How does a small helical protein hold on to a surface that is greasy in some places and charged in others? This site, on a DUF2764 family protein from the PVC group, mixes exposed aromatic and aliphatic side chains with arginines and acidic residues. A binder has to cover the former while giving any charge it buries a suitable partner.

The target sequence is: MSVIYLLSSLPLLRFDTPPALAPEAFLSACRDQLGAADAAAAEALLTGTACDHPFVAAWRDRDTILRNAVARQRARLAGTEASRWLRHAQGCDTRIESLVEDAFDEPDPQRREKALDKIRWLIVEELQGPDPLDVKGVFAYAVKLALLTRWAALTPEQGVATFDRLTEIPLTLNTGE

The starting design, a 75-residue minibinder, is: MSEEKKLLIEMKKVIQDENLSEEEKTDALLELHAKLRKAVSKEEFKELMEGIGPVVFLKAGVGPTEIENIIDMED

Modelled complex:
């Protein structure tokens, strides 16, 4: 099977729109049509796990820079030191720092996280590069699918039930003011 | 009672406290998550966050990006 066949079979993803493709279907297609190393990389990108692959390393480095920028913004707002949160990244990126700073102008936590995911979306498009037929297109798809799927997994009802089970004390959630 | 359970109860109290501002809840919850991360294994913390993370995010503003930082903090 070829990378081109896989790429042509993947539904279009749009930012802030529920994906048409389930993560399990994407992974099955990758295992069927990619070499083992590339299929493992796609799975690692989708699930956020470690993998010895150049694209995964590049993505994780960029995401670490973003996460460090978030830690610095949070420490600034709290008047504390960021150092215990910071992780090693190769170099710095003043553009990412500036974009994260702009995202922290948004007071609503959900809109702020969306802004961070938009930054992630743009970063992975840069890593993919200009060739639409490259396997990097599959890796970028994996990252984008993970971002979109994460939002669908935000189910506060399950969180309340889990909290209640773990503490044996009911959690009361107010939905209005 | 286990340290894990004590911390989870305190987190619920912070989420439910009508006298705290959103920023005060966020700051308190970040510290409580850091303590919880140290009280359990990394794998146990990840499982806990899959369960309770959505309600903490939606009610107190500790989002997925901050949770990833806490997952990766040094023991």
């Amino acid at each position: 099977m070829s990378v081109i066949y896989l790429l042509s079979s993947l539904p279009l993803l749009r930012f802030d729109t529920p994906p048409a493709l389930a993560p399990e279907a994407f992974l099955s297609a990758c295992r069927d049509q990619l070499g083992a190393a590339d299929a493992a990389a796609a799975e690692a990108l989708l699930t956020g796990t470690a993998c010895d692959h150049p694209f995964v390393a590049a993505w994780r480095d960029r995401d670490t820079i973003l996460r460090n920028a978030v830690a610095r913004q949070r420490a600034r707002l709290a008047g504390t030191e960021a150092s215990r949160w910071l992780r090693h990244a190769q170099g710095c990126d003043t553009r990412i720092e500036s974009l994260v700073e702009d995202a922290f102008d948004e007071p609503d936590p959900q809109r702020r996280e969306k802004a961070l995911d938009k930054i992630r979306w743009l970063i992975v498009e840069e890593l993919q590069g200009p060739d639409p037929l490259d396997v990097k297109g599959v890796f970028a798809y994996a990252v984008k699918l993970a971002l979109l799927t994460r939002w669908a997994a935000l189910t506060p009802e399950q969180g309340v039930a889990t909290f209640d089970r773990l503490t044996e004390i009911p959690l009361t959630l107010n939905t209005g003011e | 009672m286990s340290e894990e359970k004590k911390l989870l109860i305190e987190m619920k109290k912070v989420i439910q406290d009508e006298n705290l501002s959103e920023e005060e809840k966020t700051d308190a919850l970040l510290e409580l998550h850091a303590k919880l991360r140290k009280a359990v294994s990394k794998e146990e913390f990840k499982e806990l966050m899959e369960g309770i993370g959505p309600v903490v995010f939606l009610k107190a503003g500790v989002g997925p990006t901050e949770i990833e930082n806490i997952i990766d903090m040094e023991d």

All structures and outcomes here come from computation, and none has been measured in an experiment. Each step applies edits to the binder and compares the result with the working design, the best one so far.

What does G51S do in the binder's third helix? It is predicted to be neutral. Glycine only grazes target G159 and T162, whereas serine rests against T162. There seems to be room for a small side chain but little reward for it, and the starting design stays in place.

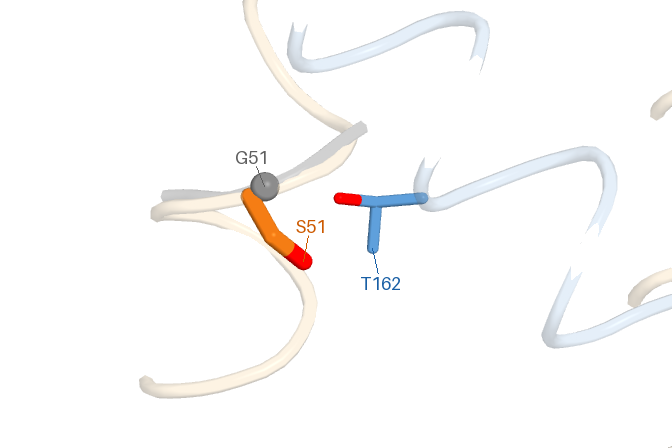
G51S beside target T162, with the old side chain in gray, the new one in orange and target residues in blue. Throughout, dashed lines are the polar contacts of just the one model drawn; a bond that most other predictions lack is treated as absent in the text.

What about L8M/G51N/P54N? Together these edits are expected to neither help nor hurt, and they are not kept. In the first helix, methionine covers target F163 and L166 as leucine did. N51 reaches target T162, and N54 takes over the loop proline's contact with target L154, so much the same surface stays covered.

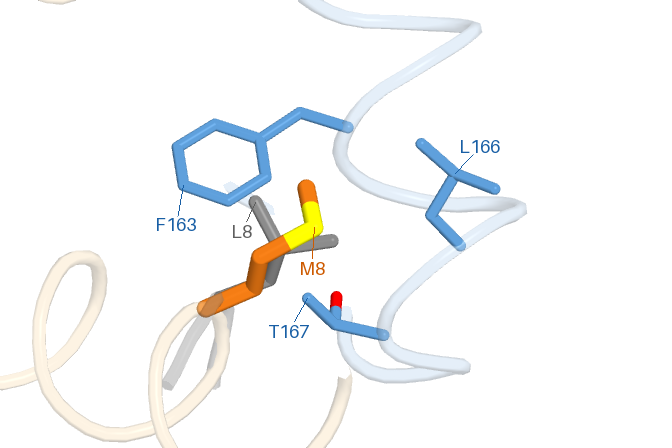
L8M with target F163, L166 and T167.

How does I9V/F57I/G61E fare? It is predicted to impair binding severely and is dropped. V9 keeps the contacts with target T167 and I169, and E61 settles against target P109. In the fourth helix, however, the F57 ring spanned target P109, Q110, E113, W151 and L154, while isoleucine reaches only W151. That lost coverage is a plausible cause, though the edits cannot be separated.

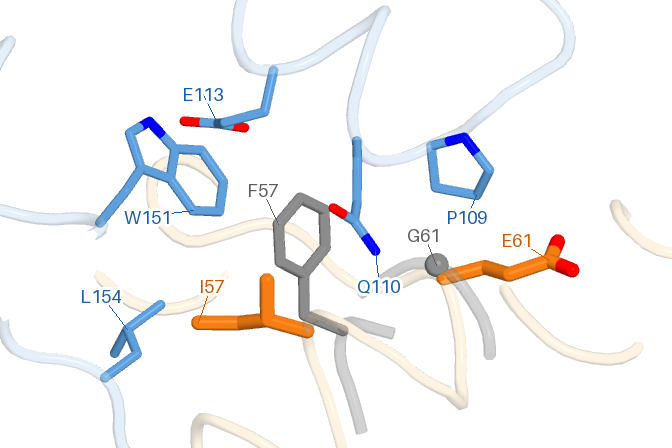
F57I and G61E with target P109, Q110, E113, W151 and L154.

Does K5R, one base for another in the first helix, make a difference? The edit is predicted to be neutral. Lysine lies against target T167 and forms a salt bridge with target E168; arginine instead hydrogen-bonds to the T167 backbone. One polar interaction appears to substitute for another, and lysine stays.

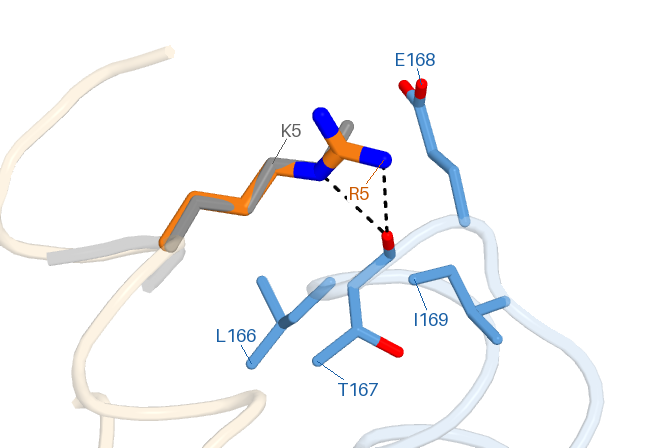
K5R with target L166, T167, E168 and I169.

What follows from replacing three glutamates through E22R/E31A/E68G? Predicted binding is essentially unchanged, and the set is left behind. R22 brushes target P109, and A31 gives up a salt bridge to target R84. In the fifth helix, G68 loses the packing against target R67 but keeps its hydrogen bond, which comes from the backbone. Neither glutamate that touched the target looks indispensable here.

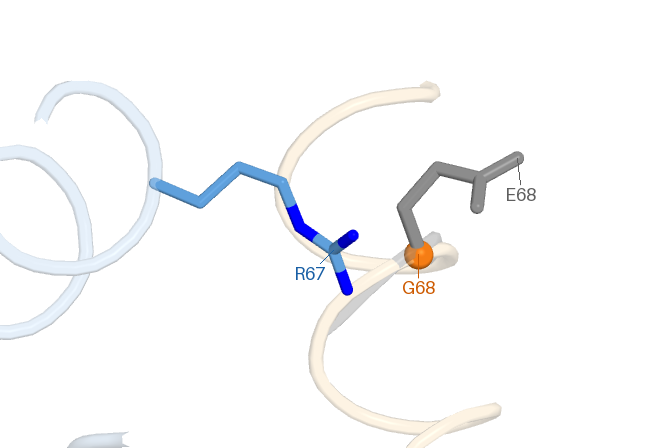
E68G beside target R67.

And K12L/F57Y/E68N? This combination is expected to hurt badly and is discarded. Binder K12 lay along target F163, T167 and L171, paired its charge with D164, and hydrogen-bonded to T167 and the I169 backbone. Leucine has no polar tip and makes only glancing contact. Y57 keeps most of the ring's contacts, and N68 keeps the backbone bond to target R67. The lysine is the likeliest loss, although no variant isolates it.

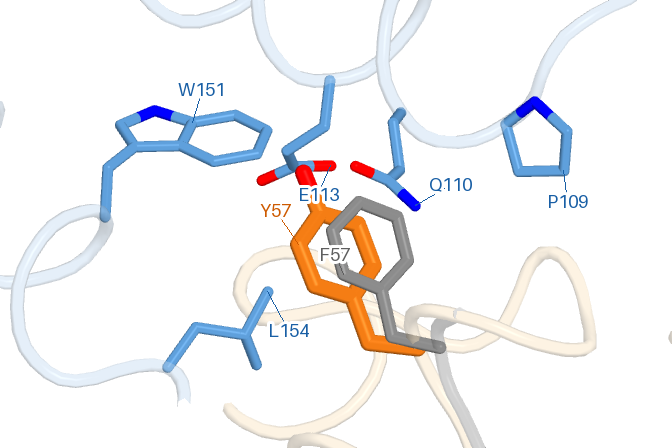
F57Y with target P109, Q110, E113, W151 and L154.

What happens when V55K puts a charge in the loop after the third helix? The edit is predicted to improve binding. Valine sat against target G159 and F163; lysine lies along target W151 and P156 and hydrogen-bonds to the W151 backbone. Its long hydrocarbon stem and terminal amine seem to suit a nonpolar patch with an available carbonyl. The neighbors rearrange too: binder V56 now meets target G159 and V160, I52 reaches target L166, and F57 leaves target P109 and Q110. V55K joins the working design.

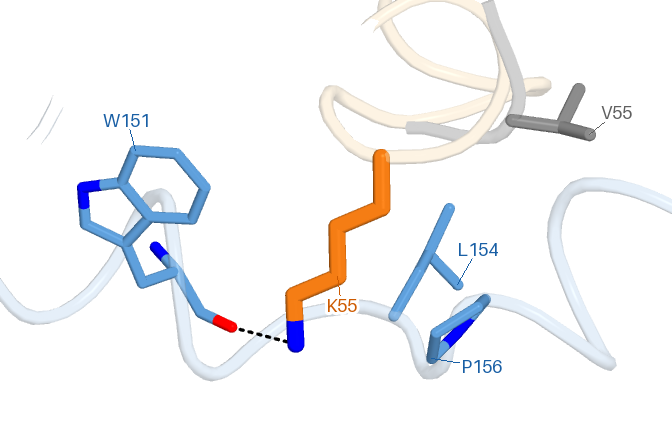
V55K with target W151, L154 and P156, the old binder laid onto the new pose.

What should we expect of V62Q, in the loop before the fifth helix? It is predicted to destabilize the complex strongly, so valine stays. Neither side chain makes steady contact with the target, and direct contacts therefore do not explain the result. Binder L58 loses target Q110 and E68 loses its packing on target R67, which may reflect a disturbance within the binder.

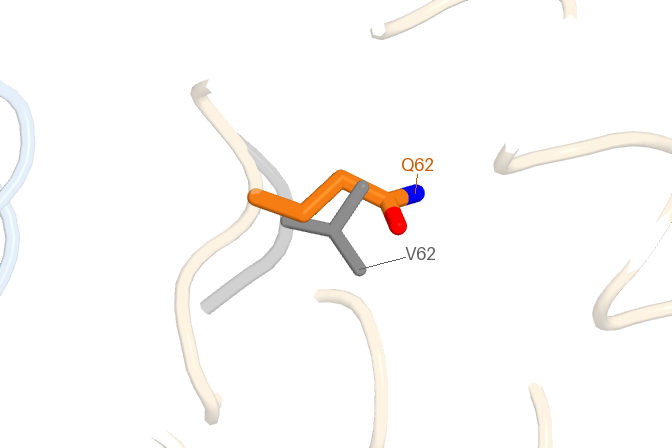
V62Q, with no target residue close enough to be drawn.

How does the fifth helix take N69D? The predicted effect is neutral, and the edit is not adopted. Asparagine packs against target R67 and hydrogen-bonds to it, including to its backbone. Aspartate, nearly the same shape, forms a salt bridge with R67 and a backbone hydrogen bond to target R87. The new interactions apparently balance those given up.

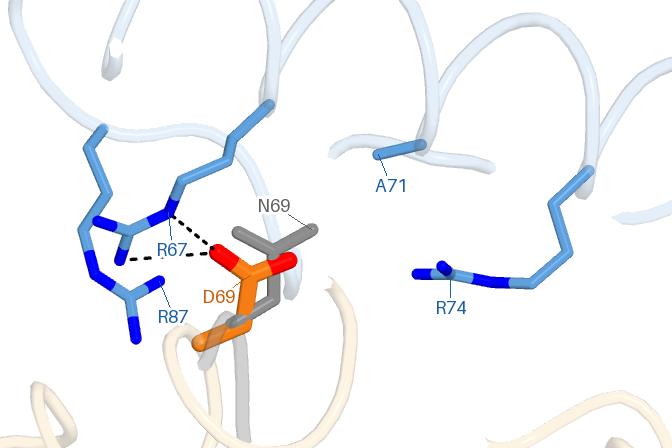
N69D with target R67, A71, R74 and R87.

What does an aromatic ring do in the loop, as in G53F? It is predicted to be deleterious. Glycine scarcely meets target L154, whereas phenylalanine lies on target F163 and L166. But binder K55 loses both its bond and its packing with target W151, and V56 leaves target G159. The ring probably gains its contacts at the expense of the loop's fit, and glycine is retained.

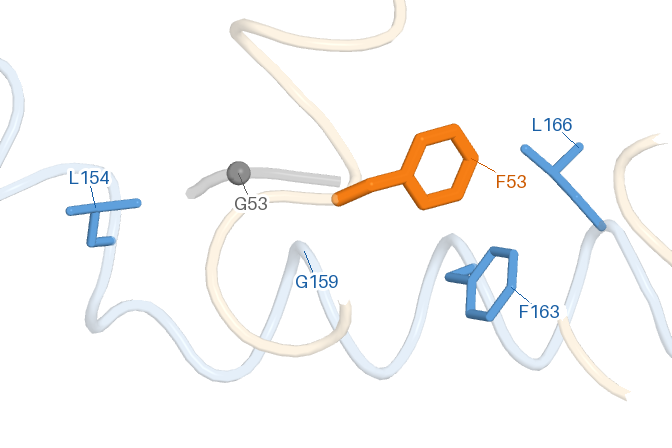
G53F with target L154, G159, F163 and L166.

Where does M11W/L48N/P54T lead? It is predicted to impair binding sharply and is set aside. Each new residue makes closer contact than the old: W11 with target F163, N48 with target L166, and T54 with target W151 and the R150 backbone. Meanwhile binder I9 loses target T167, I15 loses F163, and K55 loses its hydrogen bond. Local gains seem to unsettle the wider interface, though no single edit can be blamed.

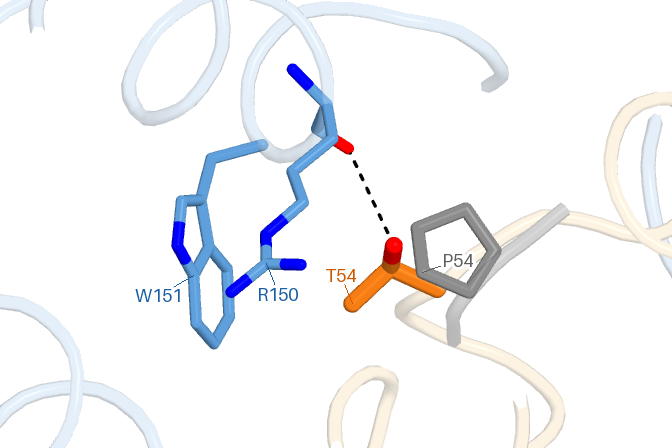
P54T with target R150 and W151.

Position 69 again: what does N69T do? It is expected to hurt a great deal, and asparagine remains. Threonine only skims target R67 and W85, with none of the former hydrogen bonds, and binder K55 comes away from target W151. Since aspartate was tolerated, this position probably needs a polar group that can reach R67, which the short, branched threonine does not supply.

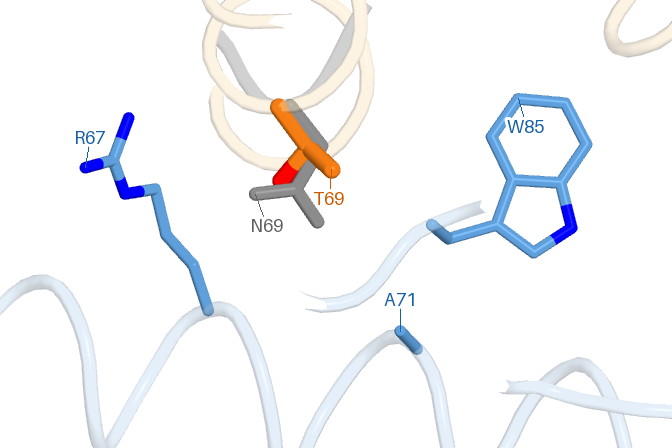
N69T with target R67, A71 and W85.

What if the charge next door is reversed with E68K? This is predicted to be strongly deleterious and is rejected. In the working design, binder E68 forms salt bridges with target R120 and R150, despite lying near the acidic target D63. Lysine still packs against target R67 but loses the bridges and the backbone hydrogen bond. Repulsion from the surrounding arginines is a reasonable explanation.

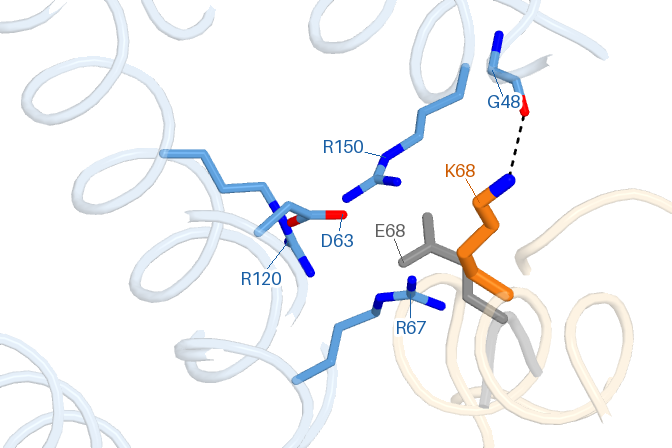
E68K with target D63, R67, R120 and R150.

And if E68T simply removes that charge? The edit is predicted to be neutral, so it is not carried forward. Threonine, like lysine, keeps only the packing against target R67, while binder D72 finds a new salt bridge with target R60. Together with the earlier tolerance of glycine, this suggests that position 68 can do without an acid far more easily than it can accept a base.

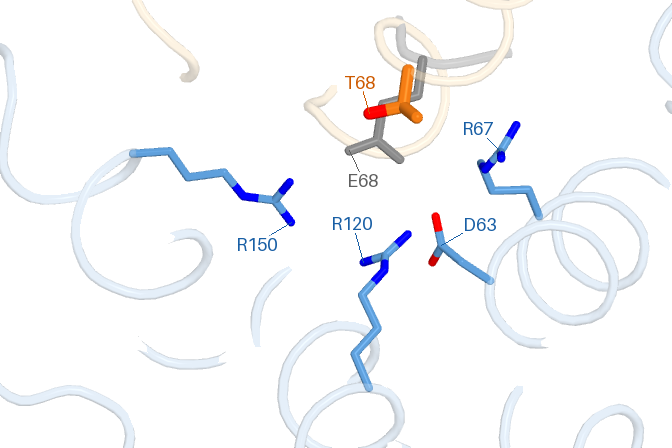
E68T with target D63, R67, R120 and R150.

What comes of P64L/E66D/E68D, all in the fifth helix? The set is predicted to stabilize the complex. Leucine keeps the proline's contacts with target E113 and R150, adds W151, and offers a backbone NH, which proline lacks, for a hydrogen bond to E113. The shorter D66 still pairs with target R74 but no longer crowds the like charge of E113. D68 keeps target R67 and the bridge to R150, giving up R120 but escaping D63. Better packing and less repulsion may both contribute, and all three edits enter the working design together.

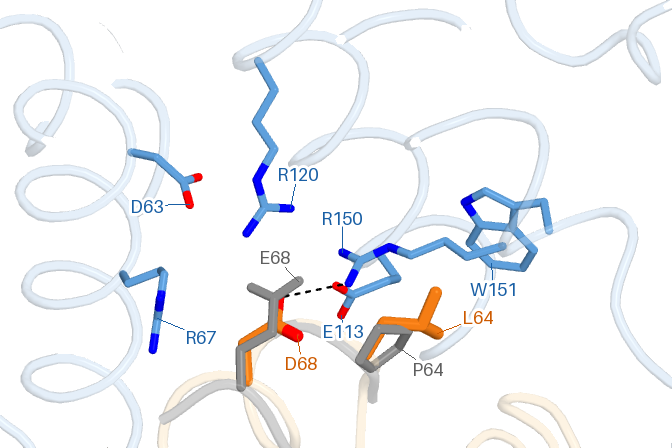
E68D and P64L with target D63, R67, E113, R120, R150 and W151.

Does G51A matter in this new setting? It is expected to make no real difference, and glycine stays. G51 now hydrogen-bonds to target T162 through its backbone; alanine loses that bond and lightly touches target L154 and T162. As with serine and asparagine, the position appears tolerant.

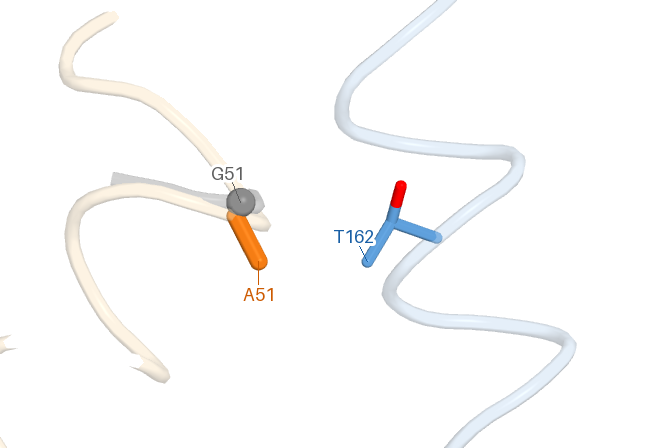
G51A beside target T162.

How does the complex respond to L8E/P54K/L58A? It is predicted to be greatly destabilized, and the edits are dropped. E8 abandons the leucine's contact with target F163, while A58 hardly reaches target Q110, where leucine covered P109, Q110 and W151. K54 gains target L154, but the binder shifts and I52 also leaves F163. Stripping nonpolar cover from two patches is the likely cost, with each edit's share unknown.

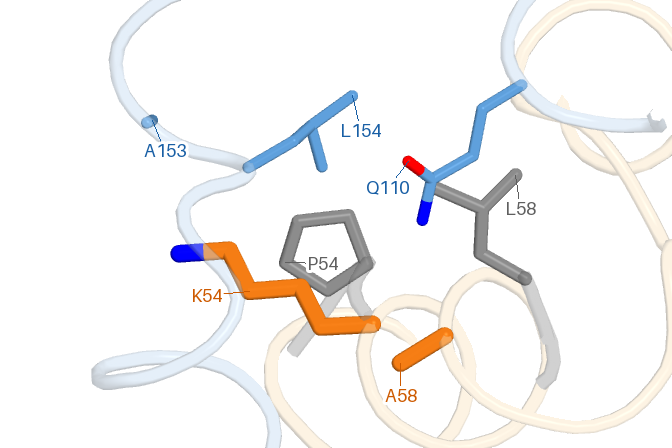
L58A and P54K with target Q110, A153 and L154, the old binder laid onto the new pose.

What is the effect of Q16M/E50K/E74L? These edits are predicted to be neutral and are not kept. Binder position 16 has no steady target contact before or after, and position 50 only grazes target L154 either way. Binder position 74 trades a faint contact with target R87 for faint ones with R84 and L86. All seem too peripheral to matter much.

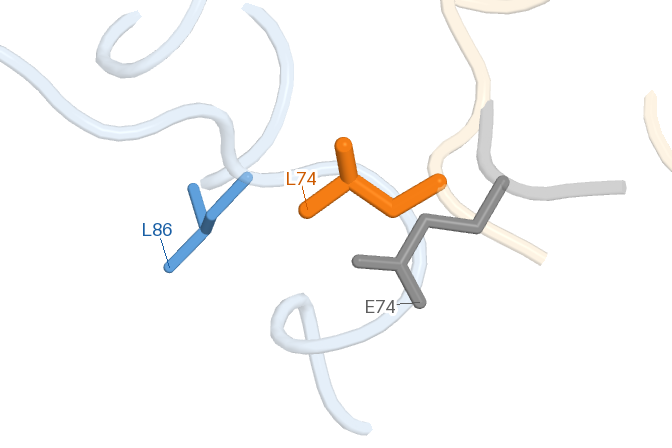
E74L near target L86.

The best design overall carries V55K/P64L/E66D/E68D. It is predicted to bind far better than the starting design, with a confidently modelled interface.

Its sequence is: MSEEKKLLIEMKKVIQDENLSEEEKTDALLELHAKLRKAVSKEEFKELMEGIGPKVFLKAGVGLTDIDNIIDMED

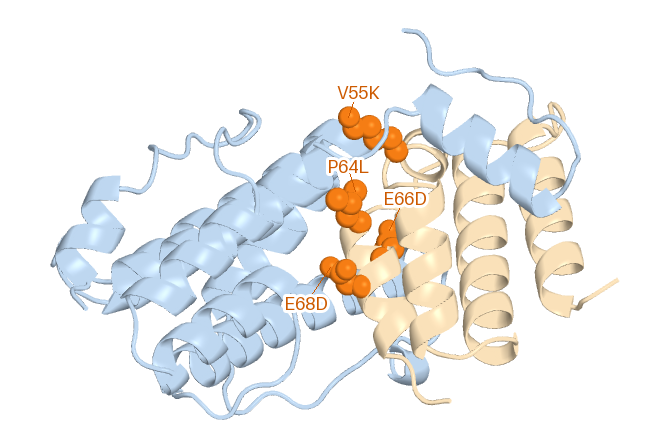
The whole final complex, with the target in pale blue, the binder in pale orange and the side chains that differ from the start as orange spheres.

So what does this target want from a binder? The predictions favor nonpolar cover around target F163 and L166, supplied by binder L8, I15, L48, I52, V56 and F57, with K12 alongside to pair with target D164 and bond to T167. Around target W151, they favor a lysine at binder position 55 that reaches the backbone, with leucines at 58 and 64, although those two were only tested alongside other edits.

On the arginine-rich face, they favor acids and hydrogen-bonding groups: binder T65 for target E113 and R120, D66 for R74, D68 for R150, and asparagine or aspartate at 69 for R67. They disfavor lysine at binder position 68, threonine at 69, a bulky ring at 53 and glutamine in place of V62, even though that valine makes no steady contact. Above all, the predictions favor new contacts that leave the rest of the interface well seated.